The site on Immunity protein 35 posed a mixed chemical problem: a binder had to cover nonpolar side chains, satisfy backbone groups along strands and loops, and accommodate nearby charges.

Target sequence: MMIEARRAEYMRVIEIRATGCEGHAIVVSEYDWYGFLANIKGDLYEPHFGSDDRVFVTIGRGTLSSVETDPESWQFFVSAVKATLFDNLPEPLESWQNARTLKELGQQRMRRLWRAPDTR

Starting nanobody (VHH): QVQLVESGGGLVQPGGSLRLSCAASRSLDDIYITGWYRQAPGKERESVASHNSNGDTYYADSVKGRFTISRDNAKNTVYLQMNSLKPEDTAVYYCTTVERLTRRFSWGQGTQVTVSS

The two are predicted to dock like this:
């Protein structure tokens, strides 16, 4: 399950999820997001490795929320971060971006799957 | 779950001022981000202002220099001071929060601001 991220329209934040886990996105400030990317680029970030090939990614301090993925998808995400694929997320978007190249998905429409705030 | 109660909206002439208030049901120390967004009829939602736990503030370009987000921790209240209001500021304004521990997003019912001659 690959890690996906996008800028939200309703607040100046980044939403992060694993593919196939719609409605379970976690919210991260831009400050914590870019700090997280910098720590990955510097080899200063380690996720929590659980049993049964589970990987838990926590961004920022003081939270119990995490993105659950697998070791292969985590390694792929790390490589994509170091290749700067997440440095300039467009503002604002309905679509999710992930580490898989847009060339591989460029002729396929990504599903529009994200949790919108309940405005009424 | 944080409950948010907004107040302070109304009808005001161009160039006027309003202060929106948002009372939170929990301590603001338990909040990761506070913010305001607005939506006018037929338009997309727009983030107006936000304040996160590291002290950073954001303002939309359309409101910079006119709007100020602030908080009163003793009252668990977030404010949006809106000065030099323009007809383009007419919208429903929503207070929003993200809880620090759970990263849970919450918002209020919205308050109408109408700027008209």
């Amino acid at each position: 399950m690959m890690i996906e991220a996008r800028r939200a329209e309703y607040m100046r934040v980044i939403e992060i999820r694993a593919t196939g886990c719609e409605g379970h996105a976690i919210v991260v400030s831009e400050y914590d997001w870019y700090g997280f990317l910098a720590n990955i680029k510097g080899d200063l970030y380690e996720p929590h490795f659980g049993s049964d090939d589970r990987v838990f990614v926590t961004i920022g301090r003081g939270t119990l929320s995490s993105v659950e993925t697998d070791p292969e998808s985590w390694q792929f995400f790390v490589s994509a971060v170091k290749a700067t694929l997440f440095d300039n997320l467009p503002e604002p978007l309905e679509s999710w971006q992930n580490a898989r190249t847009l060339k591989e998905l460029g002729q396929q429409r990504m599903r529009r799957l994200w949790r919108a705030p309940d405005t009424r | 779950q944080v409950q948010l109660v907004e107040s302070g909206g109304g009808l005001v002439q161009p160039g006027g001022s309003l202060r929106l208030s948002c009372a939170a049901s929990r301590s603001l120390d338990d909040i990761y981000i506070t913010g305001w967004y607005r939506q006018a009829p037929g338009k997309e939602r727009e983030s107006v202002a936000s304040h996160n736990s590291n002290g950073d503030t954001y303002y939309a370009d359309s409101v910079k220099g006119r709007f100020t987000i602030s908080r009163d921790n003793a009252k668990n209240t977030v404010y949006l001071q809106m000065n030099s209001l323009k007809p383009e500021d007419t919208a429903v304004y929503y207070c929003t929060t993200v809880e620090r521990l759970t990263r849970r997003f919450s918002w209020g019912q919205g308050t109408q601001v109408t700027v008209s001659s």

Numbering ran sequentially along each chain, without an antibody scheme. All structures and all gains or losses in binding were computed, not measured. Each candidate was built on the current lead, initially the starting nanobody.

## Candidate 1: p.Tyr32Ile

With p.Tyr32Ile, predicted affinity diminished versus the current lead. The CDR1 tyrosine had rested against target Val28, Ser29 and Asp32, hydrogen bonding to Asp32 and to both the side chain and backbone of Ser29. Isoleucine offered neither ring nor hydroxyl, a plausible cause, although the candidate could not be placed reliably on the target.

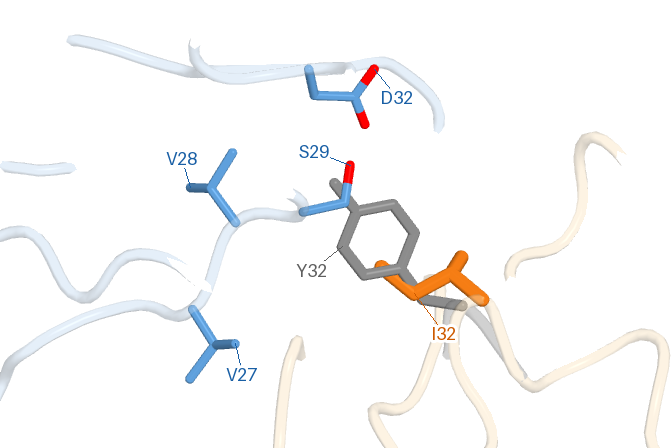
Binder p.Tyr32Ile is overlaid on the earlier pose near target Val28, Ser29 and Asp32, with the old side chain gray, the new one orange and target residues blue. Each close-up shows one of several predicted models, with close polar atoms joined by dashes; some don't hold up in repeat predictions, and the text doesn't count them.

## Candidate 2: p.Thr96Val

Computed affinity following p.Thr96Val turned out much higher. Threonine at this CDR3 position had only grazed target Met11, whereas valine packed against it. Exchanging a hydroxyl for a methyl at similar size probably suited the nonpolar methionine. Binder Leu101, Arg103 and Arg104 also gained hydrogen bonds to target Ser65, Val27 and Gly23, respectively. This candidate became the current lead.

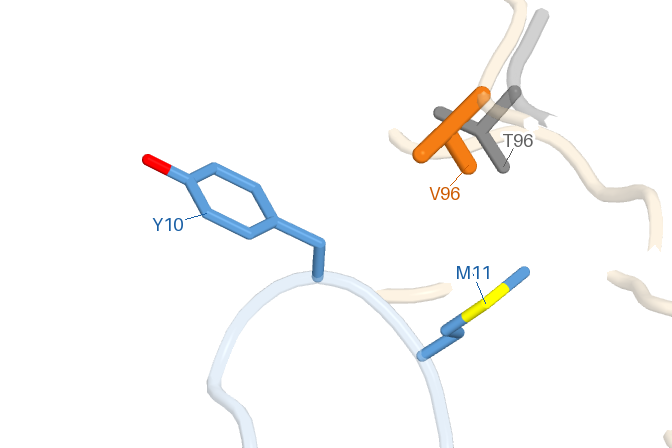
Binder p.Thr96Val is shown with target Tyr10 and Met11.

## Candidate 3: p.Asn54Asp

Relative to the current lead, p.Asn54Asp made the modelled interaction weaker. The CDR2 asparagine had lain against target Tyr31, while aspartate brought a negative charge near target Asp32, possibly causing repulsion. Binder Phe105 also lost contact with target Tyr10.

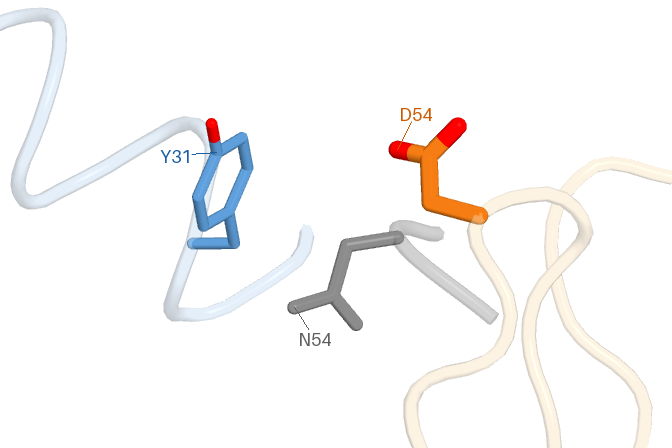
Binder p.Asn54Asp is shown beside target Tyr31.

## Candidate 4: p.Tyr32Gln

With p.Tyr32Gln, predicted affinity fell far below that of the current lead, and no dependable binding geometry emerged. Glutamine could form hydrogen bonds, but polarity alone apparently did not reproduce the tyrosine's fit against target Val28, Ser29 and Asp32.

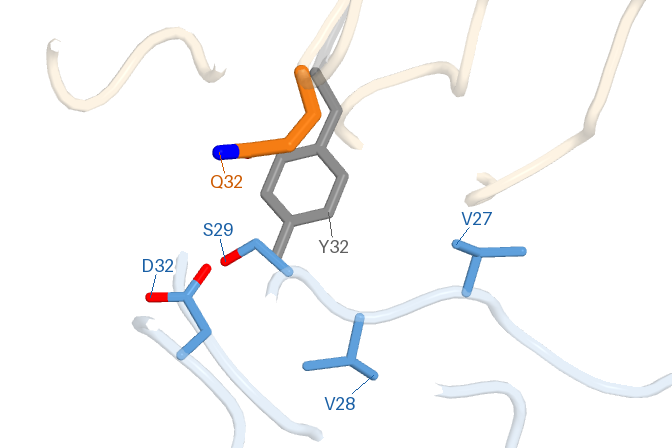
Binder p.Tyr32Gln is overlaid on the earlier pose near target Val28, Ser29 and Asp32.

## Candidate 5: p.Phe105Trp

Expected affinity following p.Phe105Trp turned out much lower. The CDR3 phenylalanine had nestled among target Ala8, Tyr10, Met11, Val13, Glu15 and Val27. The larger indole may not have fitted that space, though the modelled complex was too uncertain to show this.

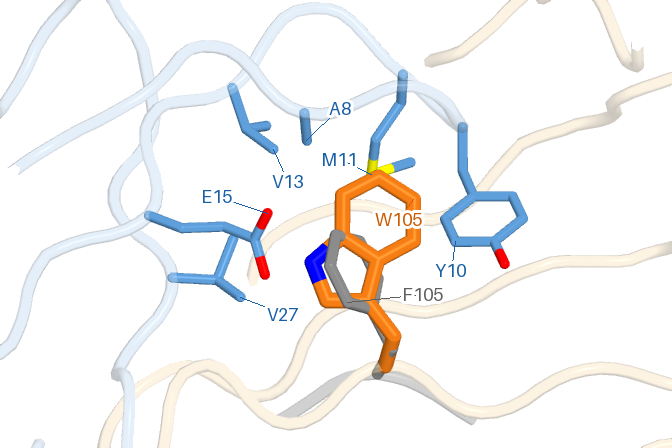
Binder p.Phe105Trp is overlaid on the earlier pose among target Tyr10, Met11, Val13 and Val27.

## Candidate 6: p.Asn54Tyr

The replacement p.Asn54Tyr left the predicted interaction about as strong as in the current lead. Tyrosine kept the contact with target Tyr31 and added packing and a hydrogen bond to target Asp32. The extra contacts brought no evident benefit, and binder Asn54 stayed.

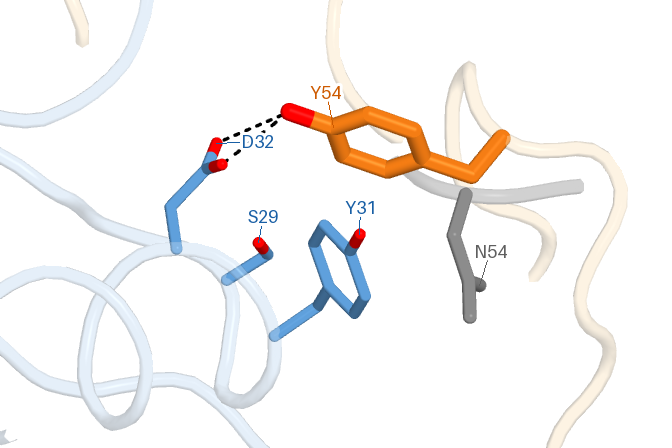
Binder p.Asn54Tyr is shown with target Ser29, Tyr31 and Asp32.

## Candidate 7: p.Phe105Leu

With p.Phe105Leu, computed affinity diminished versus the current lead. Leucine still reached target Tyr10 and Val27, but not Ala8, Met11, Val13 or Glu15. Binder Arg45 lost its packing against target Tyr10, and binder Leu101 and Arg103 lost backbone hydrogen bonds. Together with the tryptophan result, this suggested that the pocket required phenylalanine's size and shape as well as its hydrophobicity.

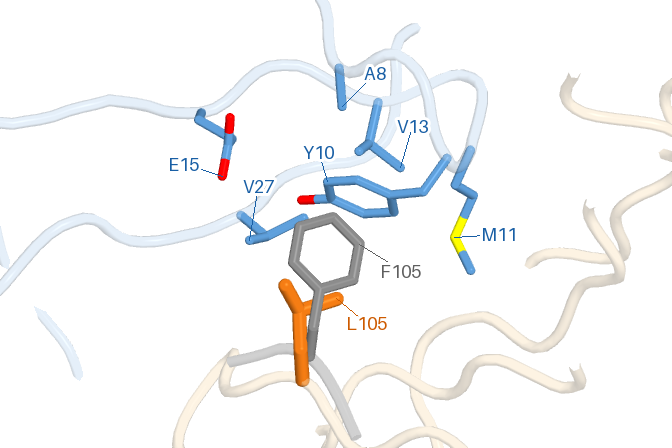
Binder p.Phe105Leu is shown among target Tyr10, Met11, Val13 and Val27.

## Candidate 8: p.Val98Leu

Predicted affinity following p.Val98Leu turned out far lower. The CDR3 valine had sat against target Val27, and the leucine candidate found no well-defined placement. A longer, differently branched side chain may have crowded this contact.

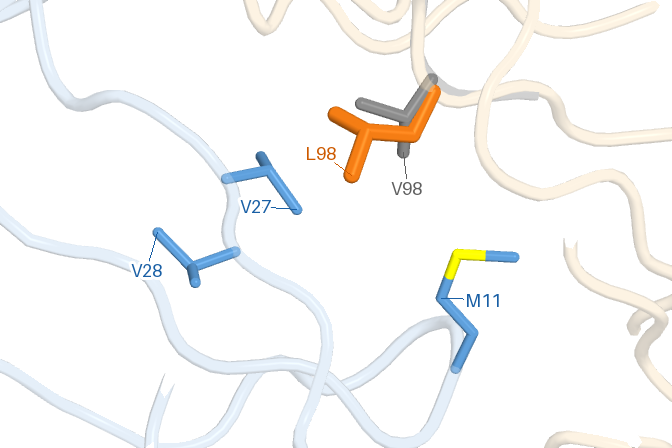
Binder p.Val98Leu is overlaid on the earlier pose near target Met11, Val27 and Val28.

## Candidate 9: p.Thr102Tyr

Relative to the current lead, p.Thr102Tyr made the modelled interaction neither clearly stronger nor weaker. This CDR3 position kept its backbone hydrogen bond to target Ser65, and both the tyrosine and binder Leu101 gained packing against target Leu64. Hydrogen bonds from binder Leu101 to target Ser65 and binder Arg104 to target Gly23 disappeared, perhaps offsetting that gain. Threonine was kept.

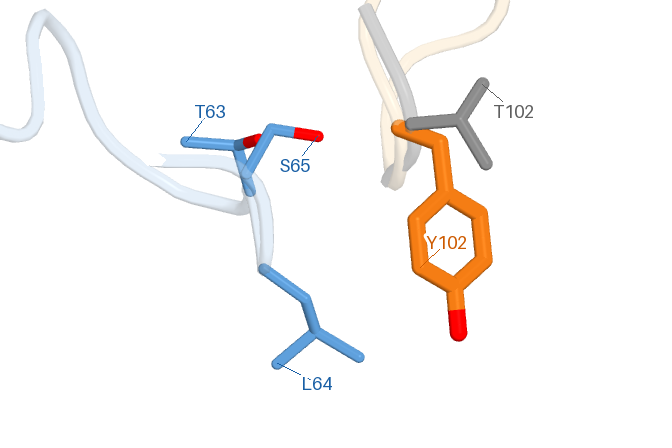
Binder p.Thr102Tyr is shown with target Thr63, Leu64 and Ser65.

## Candidate 10: p.Tyr32Ile

With p.Tyr32Ile, now alongside binder Val96, predicted affinity dropped sharply versus the current lead. Again the complex could not be modelled with confidence. The improved CDR3 contacts apparently did not make up for removing the tyrosine from target Val28, Ser29 and Asp32.

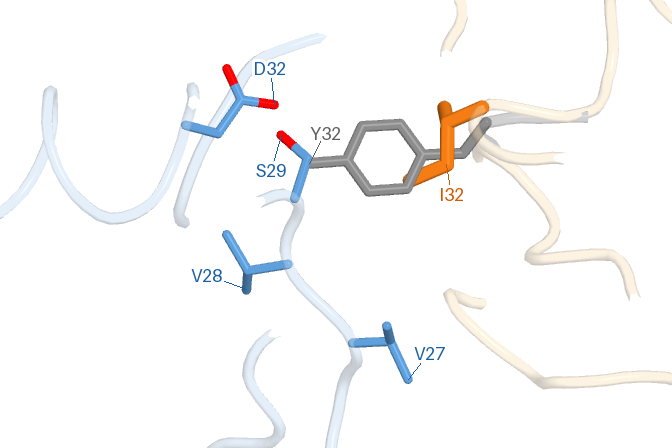
Binder p.Tyr32Ile is overlaid on the earlier pose near target Val28, Ser29 and Asp32.

## Candidate 11: p.Arg100His

Computed affinity following p.Arg100His turned out higher. The CDR3 arginine had merely brushed target Gly62 and Thr63, while histidine hydrogen bonded to that threonine through its own backbone. Binder Leu101 gained packing against target Leu64, although binder Asn54 lost its packing against target Tyr31. The benefit may have come from better seating of the loop rather than any imidazole contact. The replacement was carried forward.

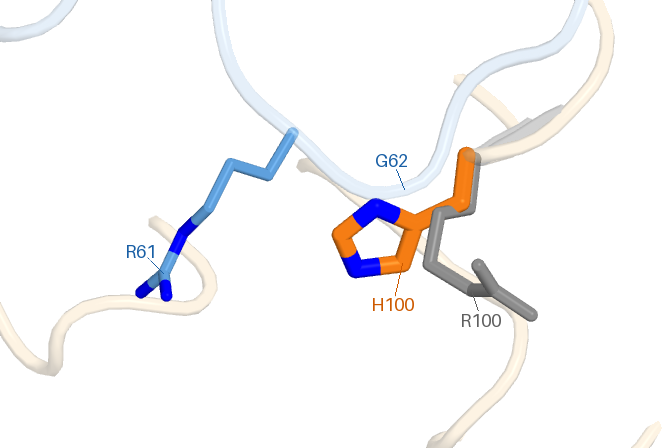
Binder p.Arg100His is shown with target Arg61 and Gly62.

## Candidate 12: p.Tyr32Leu

Relative to the current lead, p.Tyr32Leu made the predicted interaction much weaker and left the binding mode unresolved. Leucine's side chain could not supply the tyrosine's hydrogen bonds to target Ser29 and Asp32. Since polar glutamine had also fared poorly, the position probably needed ring and hydroxyl together.

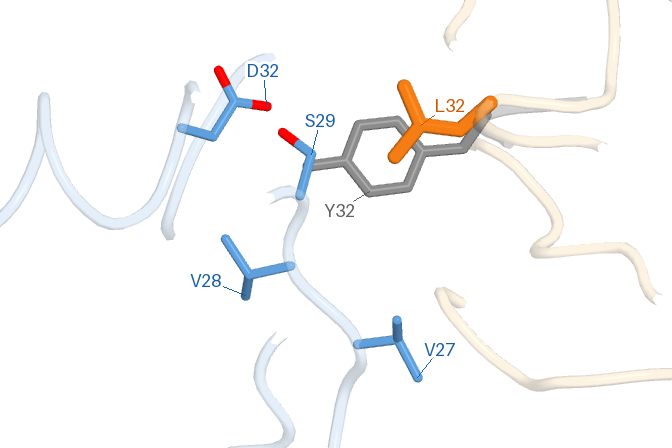
Binder p.Tyr32Leu is overlaid on the earlier pose near target Val28, Ser29 and Asp32.

## Candidate 13: p.Arg103Asn

With p.Arg103Asn, expected affinity diminished greatly versus the current lead. The CDR3 arginine had hydrogen bonded to the target backbone at Val27, Ile59 and Arg61. Of these, the shorter asparagine reached only Val27, and binder Leu101 lost its backbone bonds to target Thr63, Leu64 and Ser65. New contacts from binder Asn52 to target Ser29 and binder Asp56 to target Tyr31 evidently did not compensate.

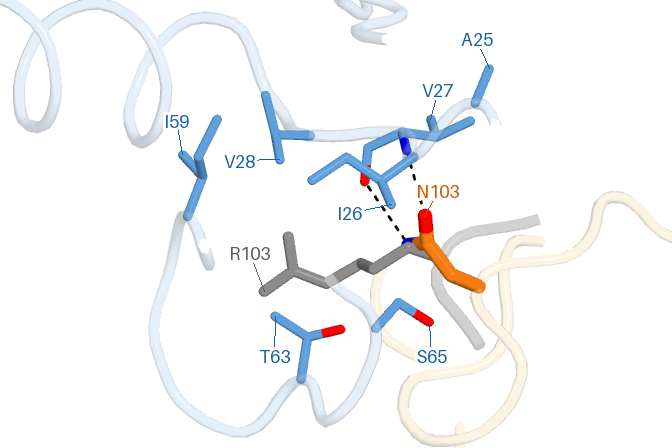
Binder p.Arg103Asn is shown with target Ile26, Val27, Ile59 and Thr63.

## Candidate 14: p.Asn54Asp

Predicted affinity following p.Asn54Asp, now alongside binder His100, turned out lower. Aspartate packed against target Tyr31, which asparagine had scarcely reached in the current lead. No close approach to target Asp32 appeared this time, so the contacts did not explain the loss, and repulsion remained a tentative explanation.

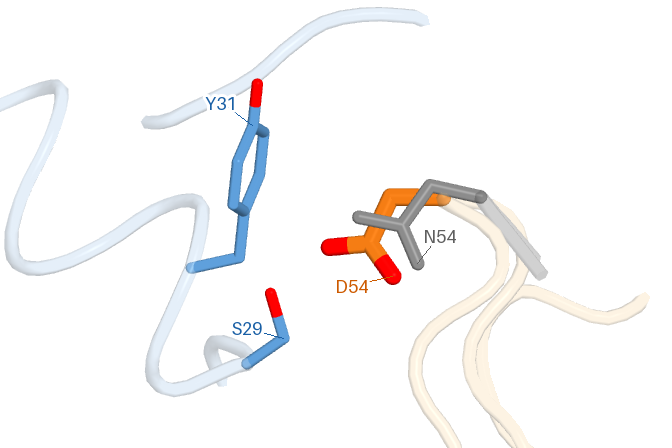
Binder p.Asn54Asp is shown with target Ser29 and Tyr31.

## Candidate 15: p.Thr34Ile

Relative to the current lead, p.Thr34Ile left the modelled binding strength essentially unchanged. Both side chains at this CDR1 position only skimmed target Met11, so the added hydrophobicity probably had little to act on. The replacement was not kept.

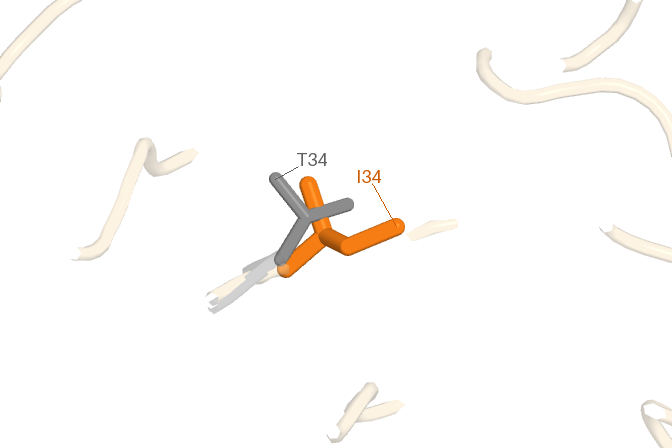
Binder p.Thr34Ile is shown with no target residue near enough to draw.

## Candidate 16: p.Ser50Thr

With p.Ser50Thr, predicted affinity improved over the current lead. The CDR2 serine had made no persistent target contact, whereas threonine packed against target Met11 and hydrogen bonded to the backbone of target Arg12. Its methyl probably added nonpolar contact while helping to orient the hydroxyl. Binder Arg103 lost its side-chain hydrogen bond to target Val27 but kept the backbone pairing. This candidate became the current lead.

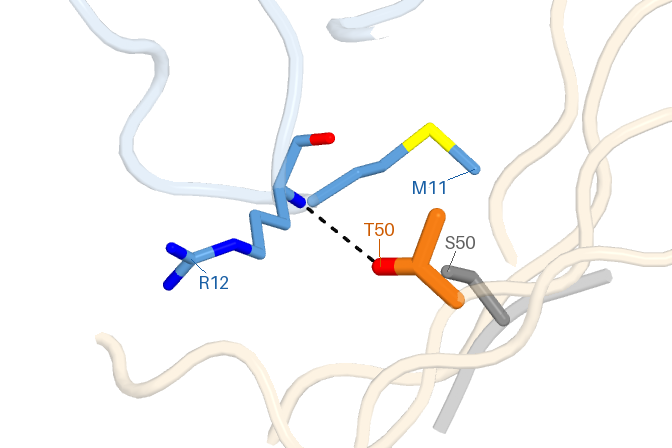
Binder p.Ser50Thr is shown with target Met11 and Arg12.

## Candidate 17: p.Arg103Asn

Computed affinity following p.Arg103Asn, now alongside binder Thr50, turned out far lower. Asparagine bonded to the backbone of target Val27 but lacked arginine's bonds to target Ile59 and Arg61. Binder His100 and Leu101 lost hydrogen bonds to target Thr63, and binder Tyr32 lost a bond to target Ser29. Both asparagine candidates suggested that arginine's reach helped hold the neighboring CDR3 backbone in place.

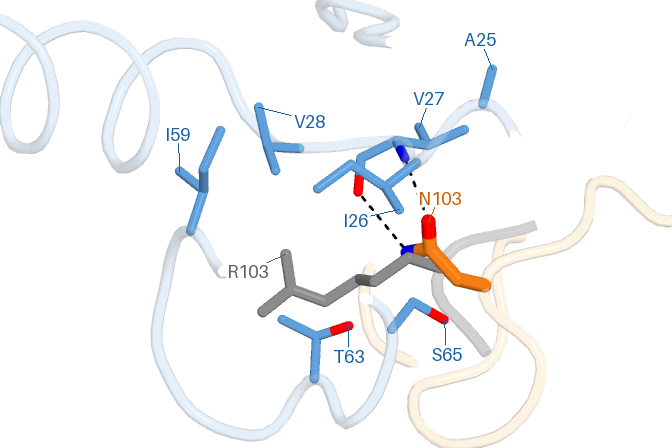
Binder p.Arg103Asn is shown with target Ile26, Val27, Ile59 and Ser65.

## The resulting design

The best design carried p.Ser50Thr/p.Thr96Val/p.Arg100His. It had a confidently modelled interface and was predicted to bind far better than the starting nanobody.

Final sequence: QVQLVESGGGLVQPGGSLRLSCAASRSLDDIYITGWYRQAPGKERESVATHNSNGDTYYADSVKGRFTISRDNAKNTVYLQMNSLKPEDTAVYYCVTVEHLTRRFSWGQGTQVTVSS

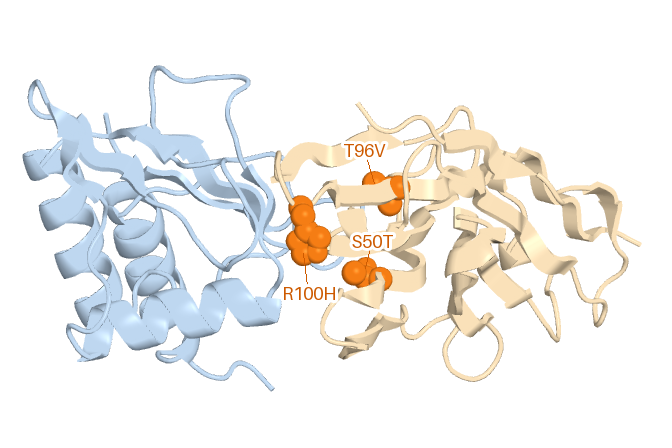
The whole final complex is shown with the target pale blue, the binder pale orange and side chains differing from the start as orange spheres.

The predictions favored keeping the binder's main anchors: Tyr32 for its ring and hydroxyl at target Ser29 and Asp32, compact Val98 against target Val27, Arg103 as a long donor to the target backbone at Ile59 and Arg61, and Phe105 in the largely nonpolar pocket around target Tyr10 and Met11. They also favored small, beta-branched side chains against target Met11, namely nonpolar valine at binder position 96 and hydrogen-bonding threonine at 50. Histidine was preferred to arginine at binder position 100, where the CDR3 backbone began its run along target Thr63 to Ser65.

Larger side chains at binder positions 34, 54 and 102 offered no predicted advantage. The predictions argued against aliphatic or amide substitutes for binder Tyr32, lengthening Val98, shortening Arg103, resizing Phe105 in either direction, and placing aspartate at position 54.